A serine at the head of a helix is the feature to notice first on this target, a phosphopantetheine-binding protein from Isosphaera pallida. In carrier proteins of this kind, that serine normally holds the phosphopantetheine arm. The binder is a small helical protein of 71 residues. No one has made or tested any binder described here; structures and binding effects alike are computed predictions.

Target sequence: MNPTSTSGTPVAEIVDMIKRLGKLESLDPSVDFYEAGFSSINALQLLTELEDRFKVTLADDDFIAARTAVALRDLIDAQRR
Starting binder sequence: SREKLREVLGKVFAEVFPEDSEEAIEEGKKTFDAMMAKGSLEEVKKRIEKFTDMDPEIKRIYERVAKEIFN

Modelled complex:
Amino acid sequence: MNPTSTSGTPVAEIVDMIKRLGKLESLDPSVDFYEAGFSSINALQLLTELEDRFKVTLADDDFIAARTAVALRDLIDAQRR
Amino acid sequence: SREKLREVLGKVFAEVFPEDSEEAIEEGKKTFDAMMAKGSLEEVKKRIEKFTDMDPEIKRIYERVAKEIFN
């Protein structure tokens, strides 16, 4: 039961995107997903999908520095203000 | 050109993910098209280079494939 509200970016959705793209069986939203096996080429895919899904523009350096799903959620929320 | 860079990214994906190379080519082309919807070719090329530079092996693959296709 997910709220239909547009306030706040859902961390769980970001986790699901990372798991799908990197073919990870599980991922803690606070764990560095590059250390969990996510490659830099998957990161390029992820960037494009996040920008499209959440209607944001993410600077490359900011995206690269955000190594967890929670950090990405915070980055996206900052752009949506 | 745009089509050559699109082919480069598809082939890089296939070499990074060799187990499903046809799927990987399509994912690379899809990723390229998504970037081109939002930016210039120059911006897309810089982004690809920045991300491939994160991993020395991926950088080496990108440089070789780009040389082969743009040659």
């Amino acid at each position: 039961m997910n709220p239909t509200s547009t306030s706040g970016t859902p961390v769980a959705e970001i986790v699901d995107m990372i798991k799908r793209l990197g073919k990870l069986e599980s991922l803690d939203p606070s764990v560095d997903f590059y250390e969990a096996g996510f490659s830099s080429i998957n990161a390029l895919q992820l960037l494009t999908e996040l920008e499209d899904r959440f209607k944001v523009t993410l600077a490359d350096d900011d995206f690269i520095a955000a190594r967890t799903a929670v950090a990405l959620r915070d980055l996206i929320d900052a752009q949506r203000r | 050109s745009r089509e050559k860079l699109r082919e480069v990214l598809g082939k890089v994906f296939a070499e990074v993910f060799p187990e499903d190379s046809e799927e990987a080519i399509e994912e690379g082309k899809k990723t390229f098209d998504a970037m081109m919807a939002k930016g210039s070719l120059e911006e897309v090329k810089k982004r690809i280079e920045k991300f491939t530079d994160m991993d020395p092996e991926i950088k080496r693959i990108y440089e070789r494939v780009a040389k082969e296709i743009f040659n």

The serine is the target's S40. Around it lie greasy residues (I41, A43, L44, L47, F63, I64) and an acidic rim (E49, E51, D52, D60, D61). In the starting design, the binder's F51, on helix 3, covers much of the greasy patch and bonds to S40 through its backbone. The binder's R47 and K50 form salt bridges with the target's D60 and D61, while its F13, V16 and F17 lie against the target's I41.

Each design below changes several residues of the parent sequence, the best binder so far, so an outcome belongs to the whole group of substitutions. A design predicted to beat the parent replaces it; otherwise the parent stays.

## Design 1: positions 31, 51, 52 and 55

Problem: Were the binder to carry T31L + F51I + T52F + D55E, how would it fare against the target relative to the parent sequence? T31 is on helix 2, F51 and T52 are on helix 3, and D55 is in the loop that follows.

Solution: Likely better than the parent, by prediction, so all four substitutions carry forward. L31 reaches the target's Q45 and T48 as well as L44, which T31 already touched. I51 keeps most of F51's greasy contacts but gives up the backbone bond to S40. F52 now covers S40, I41 and L44, where T52 only grazed I41, and E55 hydrogen-bonds to S40. A plausible reason is the added nonpolar surface at 31 and 52.

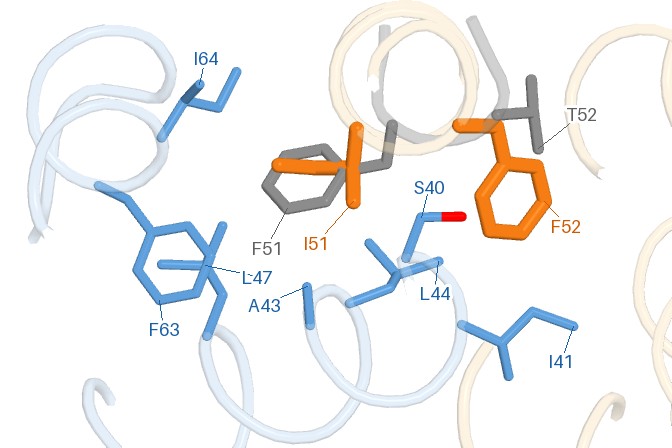
F51I and T52F, with old side chains in gray, new ones in orange and the target's S40, I41, A43, L44, L47, F63 and I64 in blue. Throughout, dashed lines are the polar contacts of just the one model drawn; a bond that most other predictions lack is treated as absent in the text.

## Design 2: positions 16, 50, 54 and 55

Problem: Suppose someone swapped in V16M + K50A + M54Y + E55Q. Would that be an upgrade for binding?

Solution: No, a large predicted downgrade. On helix 3, K50 forms a salt bridge with the target's D61 and touches D60 and I64; A50 keeps only D60. Y54 holds I64 but loses the target's Y34. M16 still meets I41, and Q55 still bonds to S40's backbone. Losing a positive charge beside D61 probably hurts.

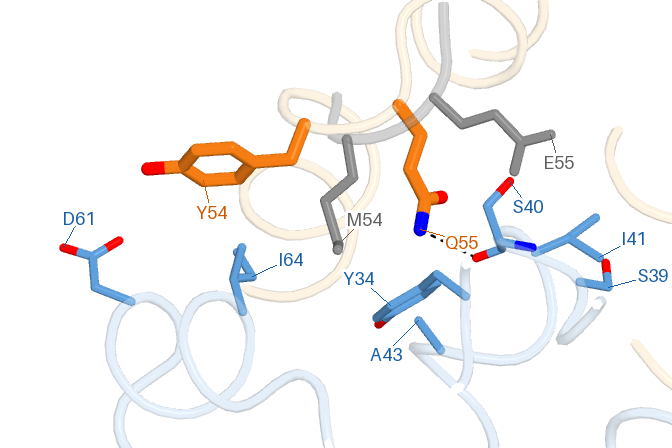
M54Y and E55Q, with the target's Y34, S39, S40, I41, A43, D61 and I64.

## Design 3: positions 17, 31 and 51

Problem: quick q: does F17K + L31K + I51L make the binder bind the target better?

Solution: No, it is predicted to bind far worse. In the parent, F17 rests on the target's I41, L31 on L44, Q45 and T48, and I51 on the greasy patch from S40 to I64. The variant cannot be placed reliably, so its new contacts are unknown. The likely trouble is charged lysine where the parent puts nonpolar side chains.

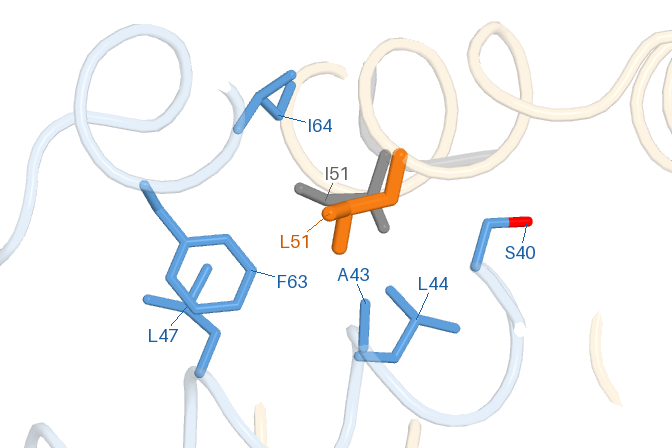
I51L, with the target's S40, A43, L44, L47, F63 and I64.

## Design 4: positions 16, 17, 50 and 52

Problem: Were the binder to carry V16A + F17I + K50P + F52N, how would it fare against the target relative to the parent sequence?

Solution: Likely far worse than the parent, by prediction. V16 and F17 both sit on the target's I41, K50 pairs with D61, and F52 covers S40, I41 and L44. The model settles on no trustworthy placement for the variant. One inference is that polar N52 is a poor substitute for a large aromatic ring over I41 and L44.

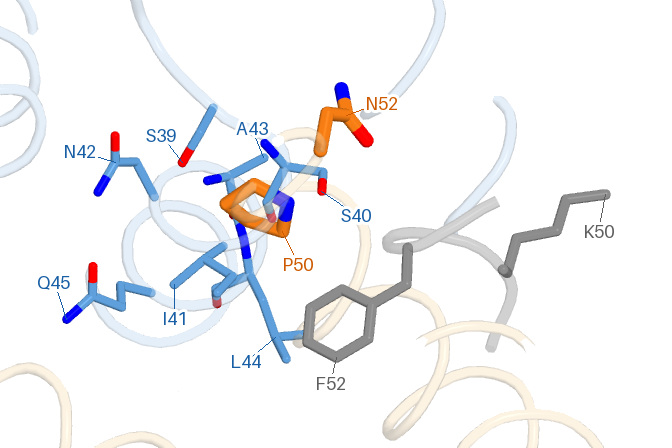
K50P and F52N laid onto the earlier design's pose, with the target's S39, S40, I41, N42, A43, L44 and Q45.

## Design 5: positions 9, 50, 51 and 55

Problem: Suppose someone swapped in L9M + K50I + I51Y + E55G. Would that be an upgrade for binding?

Solution: No, a large predicted downgrade. Y51 does well on its own account: it covers most of the same greasy patch and adds hydrogen bonds to the target's S40 and D60. Its neighbors fare less well. I50 loses the salt bridge to D61, G55 loses the hydrogen bonds to S40, and the unchanged R47 lets go of E51 and L58. Loss of charge at 50 is a reasonable suspect.

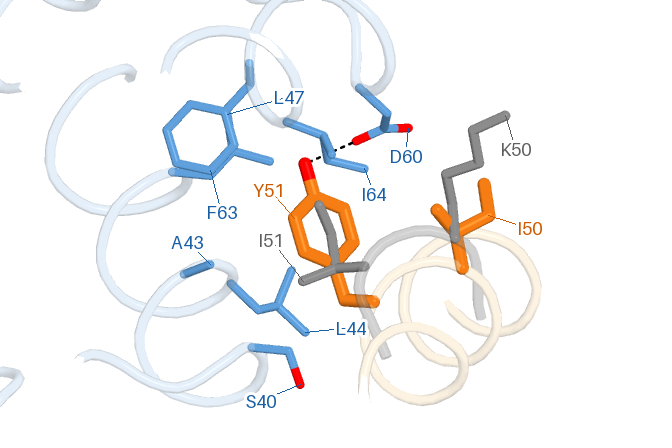
I51Y and K50I, with the target's S40, A43, L44, L47, D60, F63 and I64.

## Design 6: positions 13, 38, 48 and 54

Problem: quick q: does F13Y + K38R + I48V + M54S make the binder bind the target better?

Solution: No, it is predicted to bind far worse. Yet R38, on helix 2, looks busier than K38: it keeps the salt bridge to the target's E51 and adds D52, V56 and T57. Y13 hydrogen-bonds to I41's backbone and to Q45, and V48 settles on L44. Against that, S54 loses Y34 and most of its hold on I64, and I58 leaves I41. These losses hardly explain so large a drop.

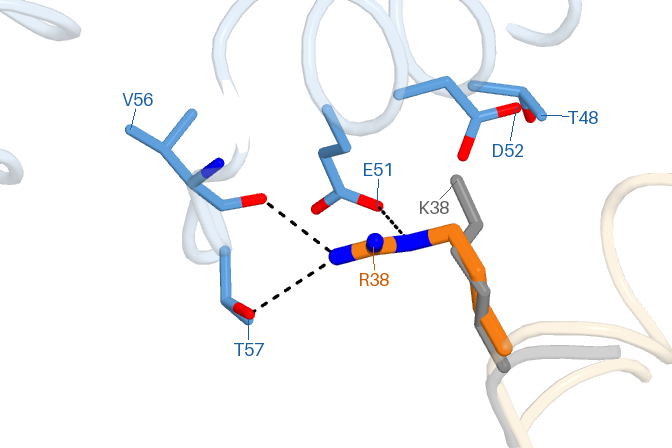
K38R, with the target's T48, E51, D52, V56 and T57.

## Design 7: positions 31, 34, 47 and 51

Problem: Were the binder to carry L31V + A34G + R47Q + I51T, how would it fare against the target relative to the parent sequence?

Solution: Likely far worse than the parent, by prediction. R47, on helix 3, forms salt bridges with the target's E51 and D60 and hydrogen-bonds to L58's backbone; L31 and I51 cover greasy ground, and A34 just grazes T48. No dependable pose emerges for the variant. Uncharged Q47 cannot form those salt bridges, which may be part of the cause.

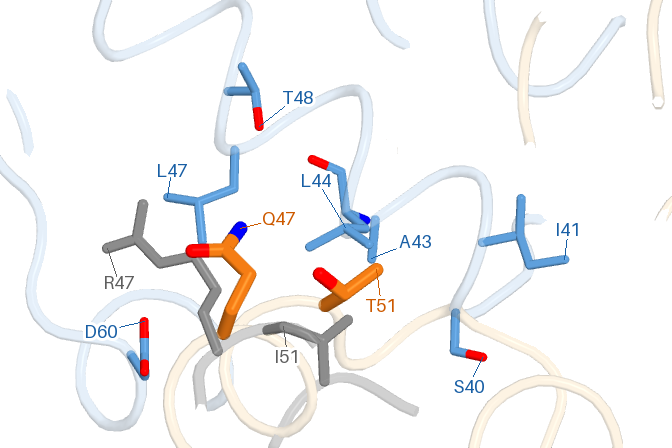
I51T and R47Q laid onto the earlier design's pose, with the target's S40, I41, A43, L44, L47, T48 and D60.

## Design 8: positions 12, 35 and 48

Problem: Suppose someone swapped in V12A + M35L + I48P. Would that be an upgrade for binding?

Solution: No, a large predicted downgrade. The parent has little at stake here: M35 rests on the target's L44, while V12 and I48 make only light contact with I41 and L44. The variant's placement is uncertain, so contacts cannot settle the matter. Proline generally fits poorly inside a helix, so I48P may disturb helix 3 itself.

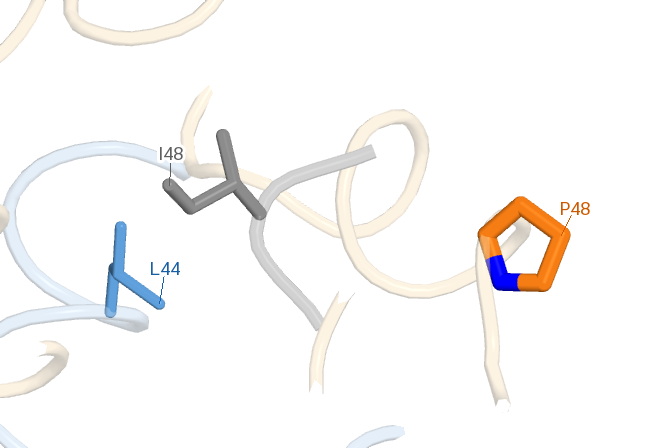
I48P laid onto the earlier design's pose, with the target's L44.

## Design 9: positions 38, 47, 51 and 54

Problem: quick q: does K38E + R47S + I51A + M54L make the binder bind the target better?

Solution: No, it is predicted to bind far worse. K38 and R47 both form salt bridges with the target's E51, I51 fills the greasy patch, and M54 touches Y34 and I64. The variant has no reliable pose to compare. Putting negative E38 where K38 met negative E51 probably invites repulsion.

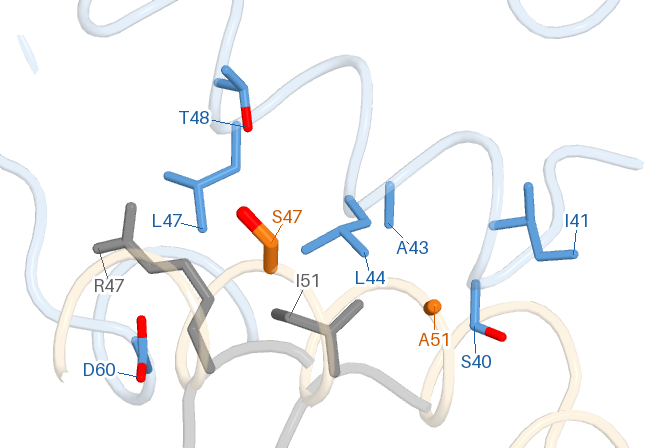
R47S and I51A laid onto the earlier design's pose, with the target's S40, I41, A43, L44, L47, T48 and D60.

## Design 10: positions 12, 31, 48 and 55

Problem: Were the binder to carry V12I + L31S + I48L + E55D, how would it fare against the target relative to the parent sequence?

Solution: Likely far worse than the parent, by prediction. L31 covers the target's L44, Q45 and T48; S31 only brushes Q45. D55 loses E55's hydrogen bonds to S40. L48 gains a firmer hold on L44, and I12 changes little. Serine is small and polar, so it probably leaves L44 poorly covered.

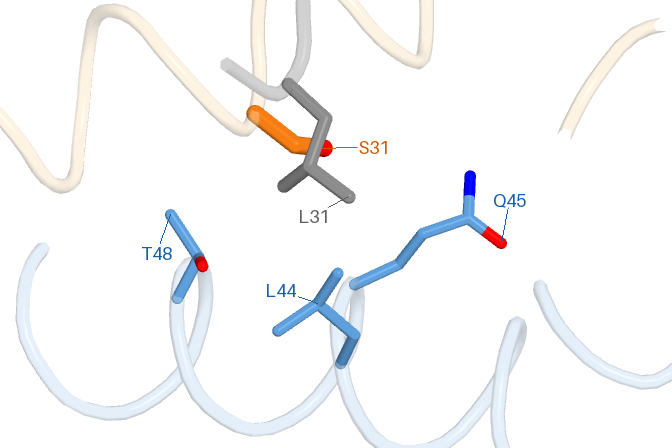
L31S, with the target's L44, Q45 and T48.

## Design 11: positions 12, 31 and 52

Problem: Suppose someone swapped in V12I + L31F + F52Y. Would that be an upgrade for binding?

Solution: No, a large predicted downgrade. F31 touches the same target residues as L31, and Y52 keeps I41 and L44 but not S40. Elsewhere K38 loses its salt bridge to the target's E51, I51 pulls off S40, and I58 pulls off I41. The contacts show a loosening but do not say which substitution starts it.

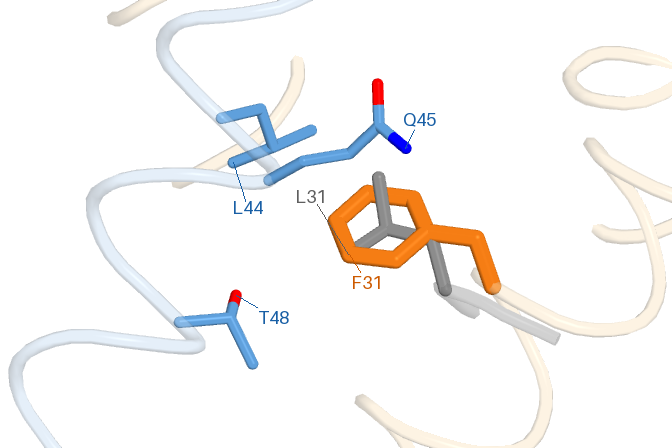
L31F, with the target's L44, Q45 and T48.

## Design 12: positions 17, 25 and 34

Problem: quick q: does F17Y + I25E + A34R make the binder bind the target better?

Solution: Yes, binding is predicted to go up, and all three substitutions join the parent. Y17, in the loop after helix 1, stays on the target's I41 and adds a hydrogen bond to N42. On helix 2, R34 forms a salt bridge with E49, where A34 only grazed T48. Residue 25 has no lasting contact with the target before or after. Opposite charges at R34 and E49 offer one likely reason for the gain.

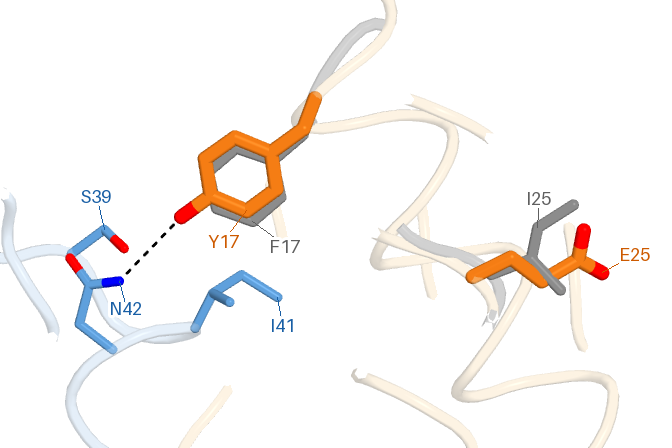
F17Y and I25E, with the target's S39, I41 and N42.

## Design 13: positions 38, 47 and 48

Problem: Were the binder to carry K38R + R47V + I48V, how would it fare against the target relative to the parent sequence?

Solution: Likely worse than the parent, by prediction. V47 loses R47's salt bridges to the target's E51 and D60 and its hydrogen bond to L58's backbone, keeping only light touches. R38 again gains V56 and T57, and V48 gains L44. Those gains apparently fail to compensate, perhaps because uncharged valine has nothing to offer the acidic residues.

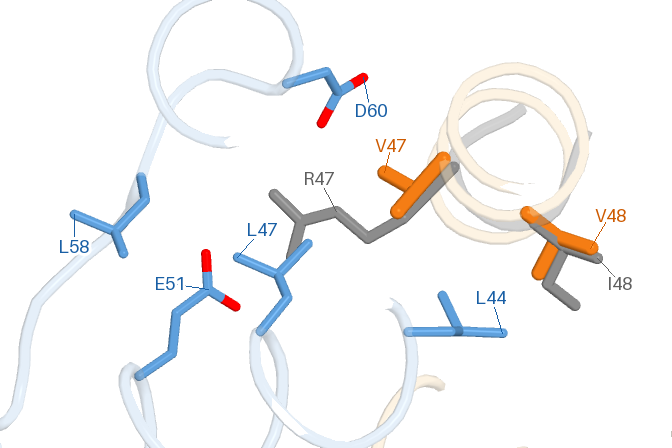
R47V and I48V, with the target's L44, L47, E51, L58 and D60.

## Design 14: positions 13, 52 and 58

Problem: Suppose someone swapped in F13Y + F52G + I58F. Would that be an upgrade for binding?

Solution: No, a predicted downgrade. F52 covers the target's S40, I41 and L44; G52 has no side chain to do so. Y13 loses Q45 and only skims I41 and L44, while F58 stays on I41. The unchanged L9 and Y17 also lose their packing against L44 and I41. The missing ring at 52 is a likely contributor.

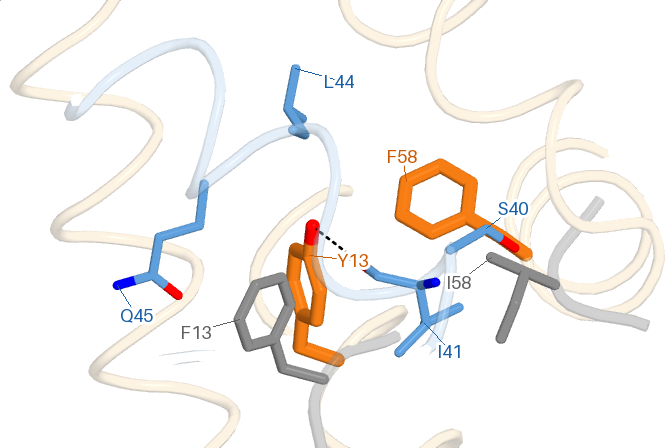
F13Y and I58F, with the target's S40, I41, L44 and Q45.

## Design 15: positions 6, 50 and 55

Problem: quick q: does R6E + K50S + E55D make the binder bind the target better?

Solution: No, it is predicted to bind worse. S50 keeps the target's D60 but loses the salt bridge to D61 and the contact with I64. D55 gives up the hydrogen bonds to S40, as it does in design 10. Residue 6 has no lasting contact either way. Aspartate carries glutamate's charge on a shorter side chain, which may leave it short of S40.

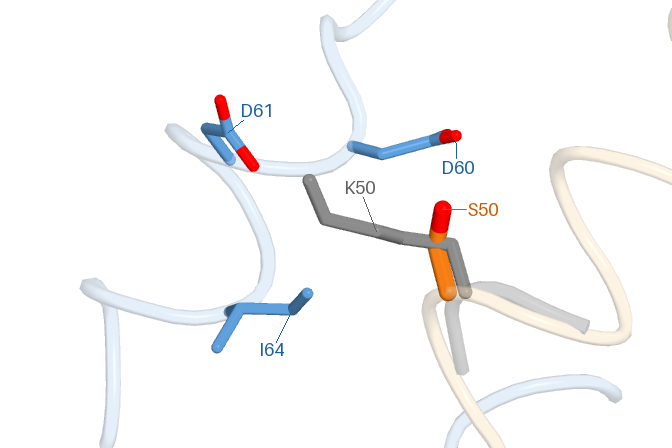
K50S, with the target's D60, D61 and I64.

## Design 16: positions 13, 16, 31 and 48

Problem: Were the binder to carry F13L + V16Y + L31F + I48E, how would it fare against the target relative to the parent sequence?

Solution: Likely far worse than the parent, by prediction. F13 and V16 sit on the target's I41, with F13 also meeting Q45; L31 covers L44, and I48 lies lightly against it. The variant's pose is too uncertain to read. Charged E48 beside greasy L44 is one plausible problem.

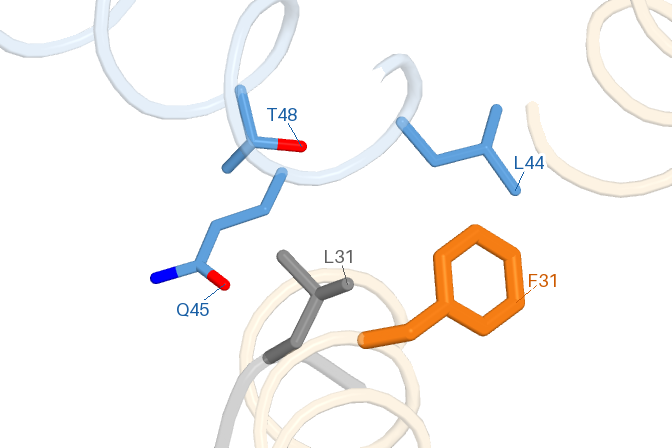
L31F, with the target's L44, Q45 and T48.

## Design 17: positions 9, 13, 17 and 31

Problem: Suppose someone swapped in L9F + F13L + Y17K + L31V. Would that be an upgrade for binding?

Solution: No, a large predicted downgrade. F9 stays on the target's L44, but L13 loses Q45, K17 keeps N42 while losing I41, and V31 keeps Q45 while losing L44 and T48. M35 also leaves L44, and I51 leaves S40 and A43. Valine is smaller than leucine, which may be why V31 covers less.

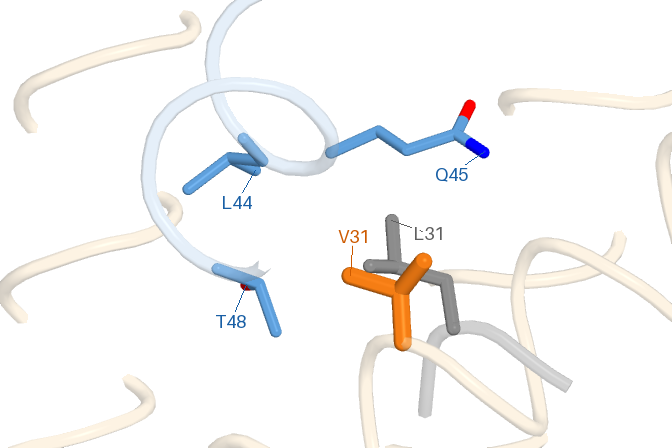
L31V, with the target's L44, Q45 and T48.

## Design 18: positions 13, 34, 52 and 54

Problem: quick q: does F13N + R34L + F52L + M54W make the binder bind the target better?

Solution: No, it is predicted to bind far worse. L34 trades the salt bridge to the target's E49 for contact with T48. N13 loses Q45, L52 loses L44, and W54 loses Y34. The unchanged L9 and R47 also come away from L44, and Y17 from I41. With leucine at 34, the charge that paired with E49 is gone, a likely part of the cost.

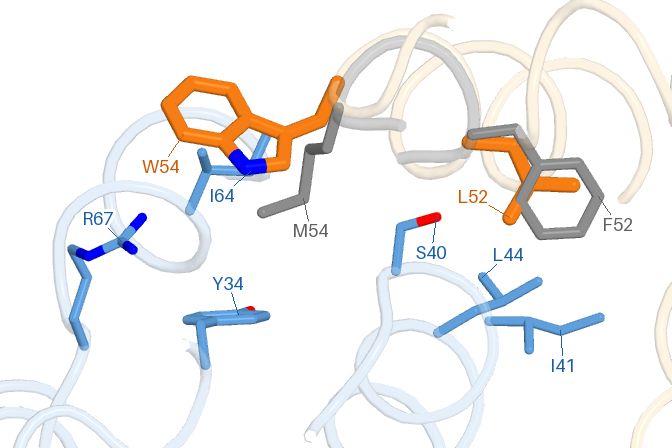
F52L and M54W, with the target's Y34, S40, I41, L44, I64 and R67.

## Design 19: positions 50, 51 and 52

Problem: Were the binder to carry K50R + I51H + F52V, how would it fare against the target relative to the parent sequence?

Solution: Likely worse than the parent, by prediction. R50 keeps all of K50's contacts, including the salt bridge to the target's D61. H51 gains D60 but loses S40, A43 and L47, and V52 only skims S40. Histidine is more polar than isoleucine, so it probably suits the greasy patch less well.

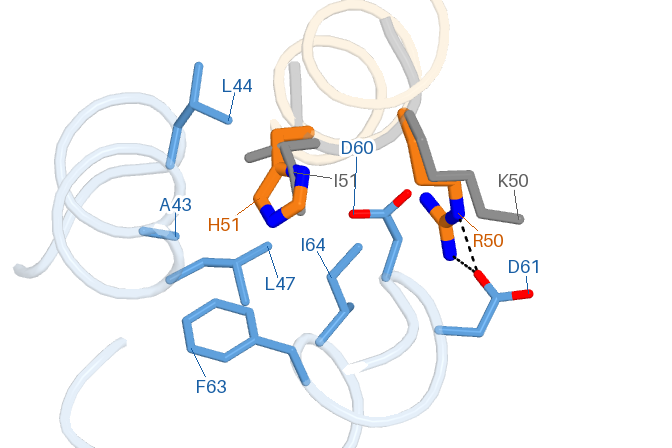
I51H and K50R, with the target's A43, L44, L47, D60, D61, F63 and I64.

## The best design

The parent sequence left standing is design 12, which also carries the four substitutions of design 1. It is predicted to bind far better than the starting design.

Final binder sequence: SREKLREVLGKVFAEVYPEDSEEAEEEGKKLFDRMMAKGSLEEVKKRIEKIFDMEPEIKRIYERVAKEIFN

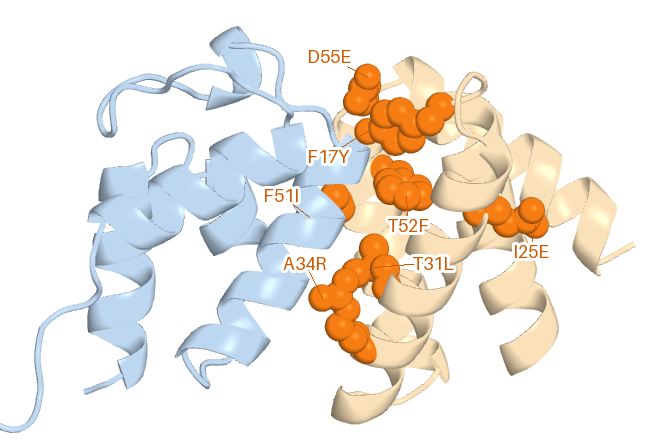
The whole final complex, target in pale blue and binder in pale orange, with side chains that differ from the start as orange spheres.

## What this target wants from a binder

The predictions favor a greasy center ringed by charge. On helix 3, I51 covers the target's patch from S40 to I64, and F52 covers S40, I41 and L44. Every later replacement at either position belongs to a design predicted to be worse, whether the newcomer is polar, small or, like L51 and Y52, fairly similar. On helix 2, L31 fits over L44, Q45 and T48. F13, V16 and Y17 gather around I41, where nonpolar or aromatic side chains look best.

Around that center, the predictions favor positive side chains facing the acidic rim: R34 toward E49, K38 toward E51 and D52, R47 toward E51 and D60, and K50 toward D61. Charge alone is not enough, since K38R and K50R keep their salt bridges in designs that still lose. In the loop, E55 suits S40; aspartate and glycine there lose its hydrogen bonds.

What to avoid, on this evidence, is lysine at 17 or 31, loss of positive charge at 47 or 50, and small or polar side chains at 51 or 52. Because substitutions always arrive in groups, these are leanings, not isolated effects. Design 6 adds a caution: new contacts at one position do not guarantee a better predicted binder.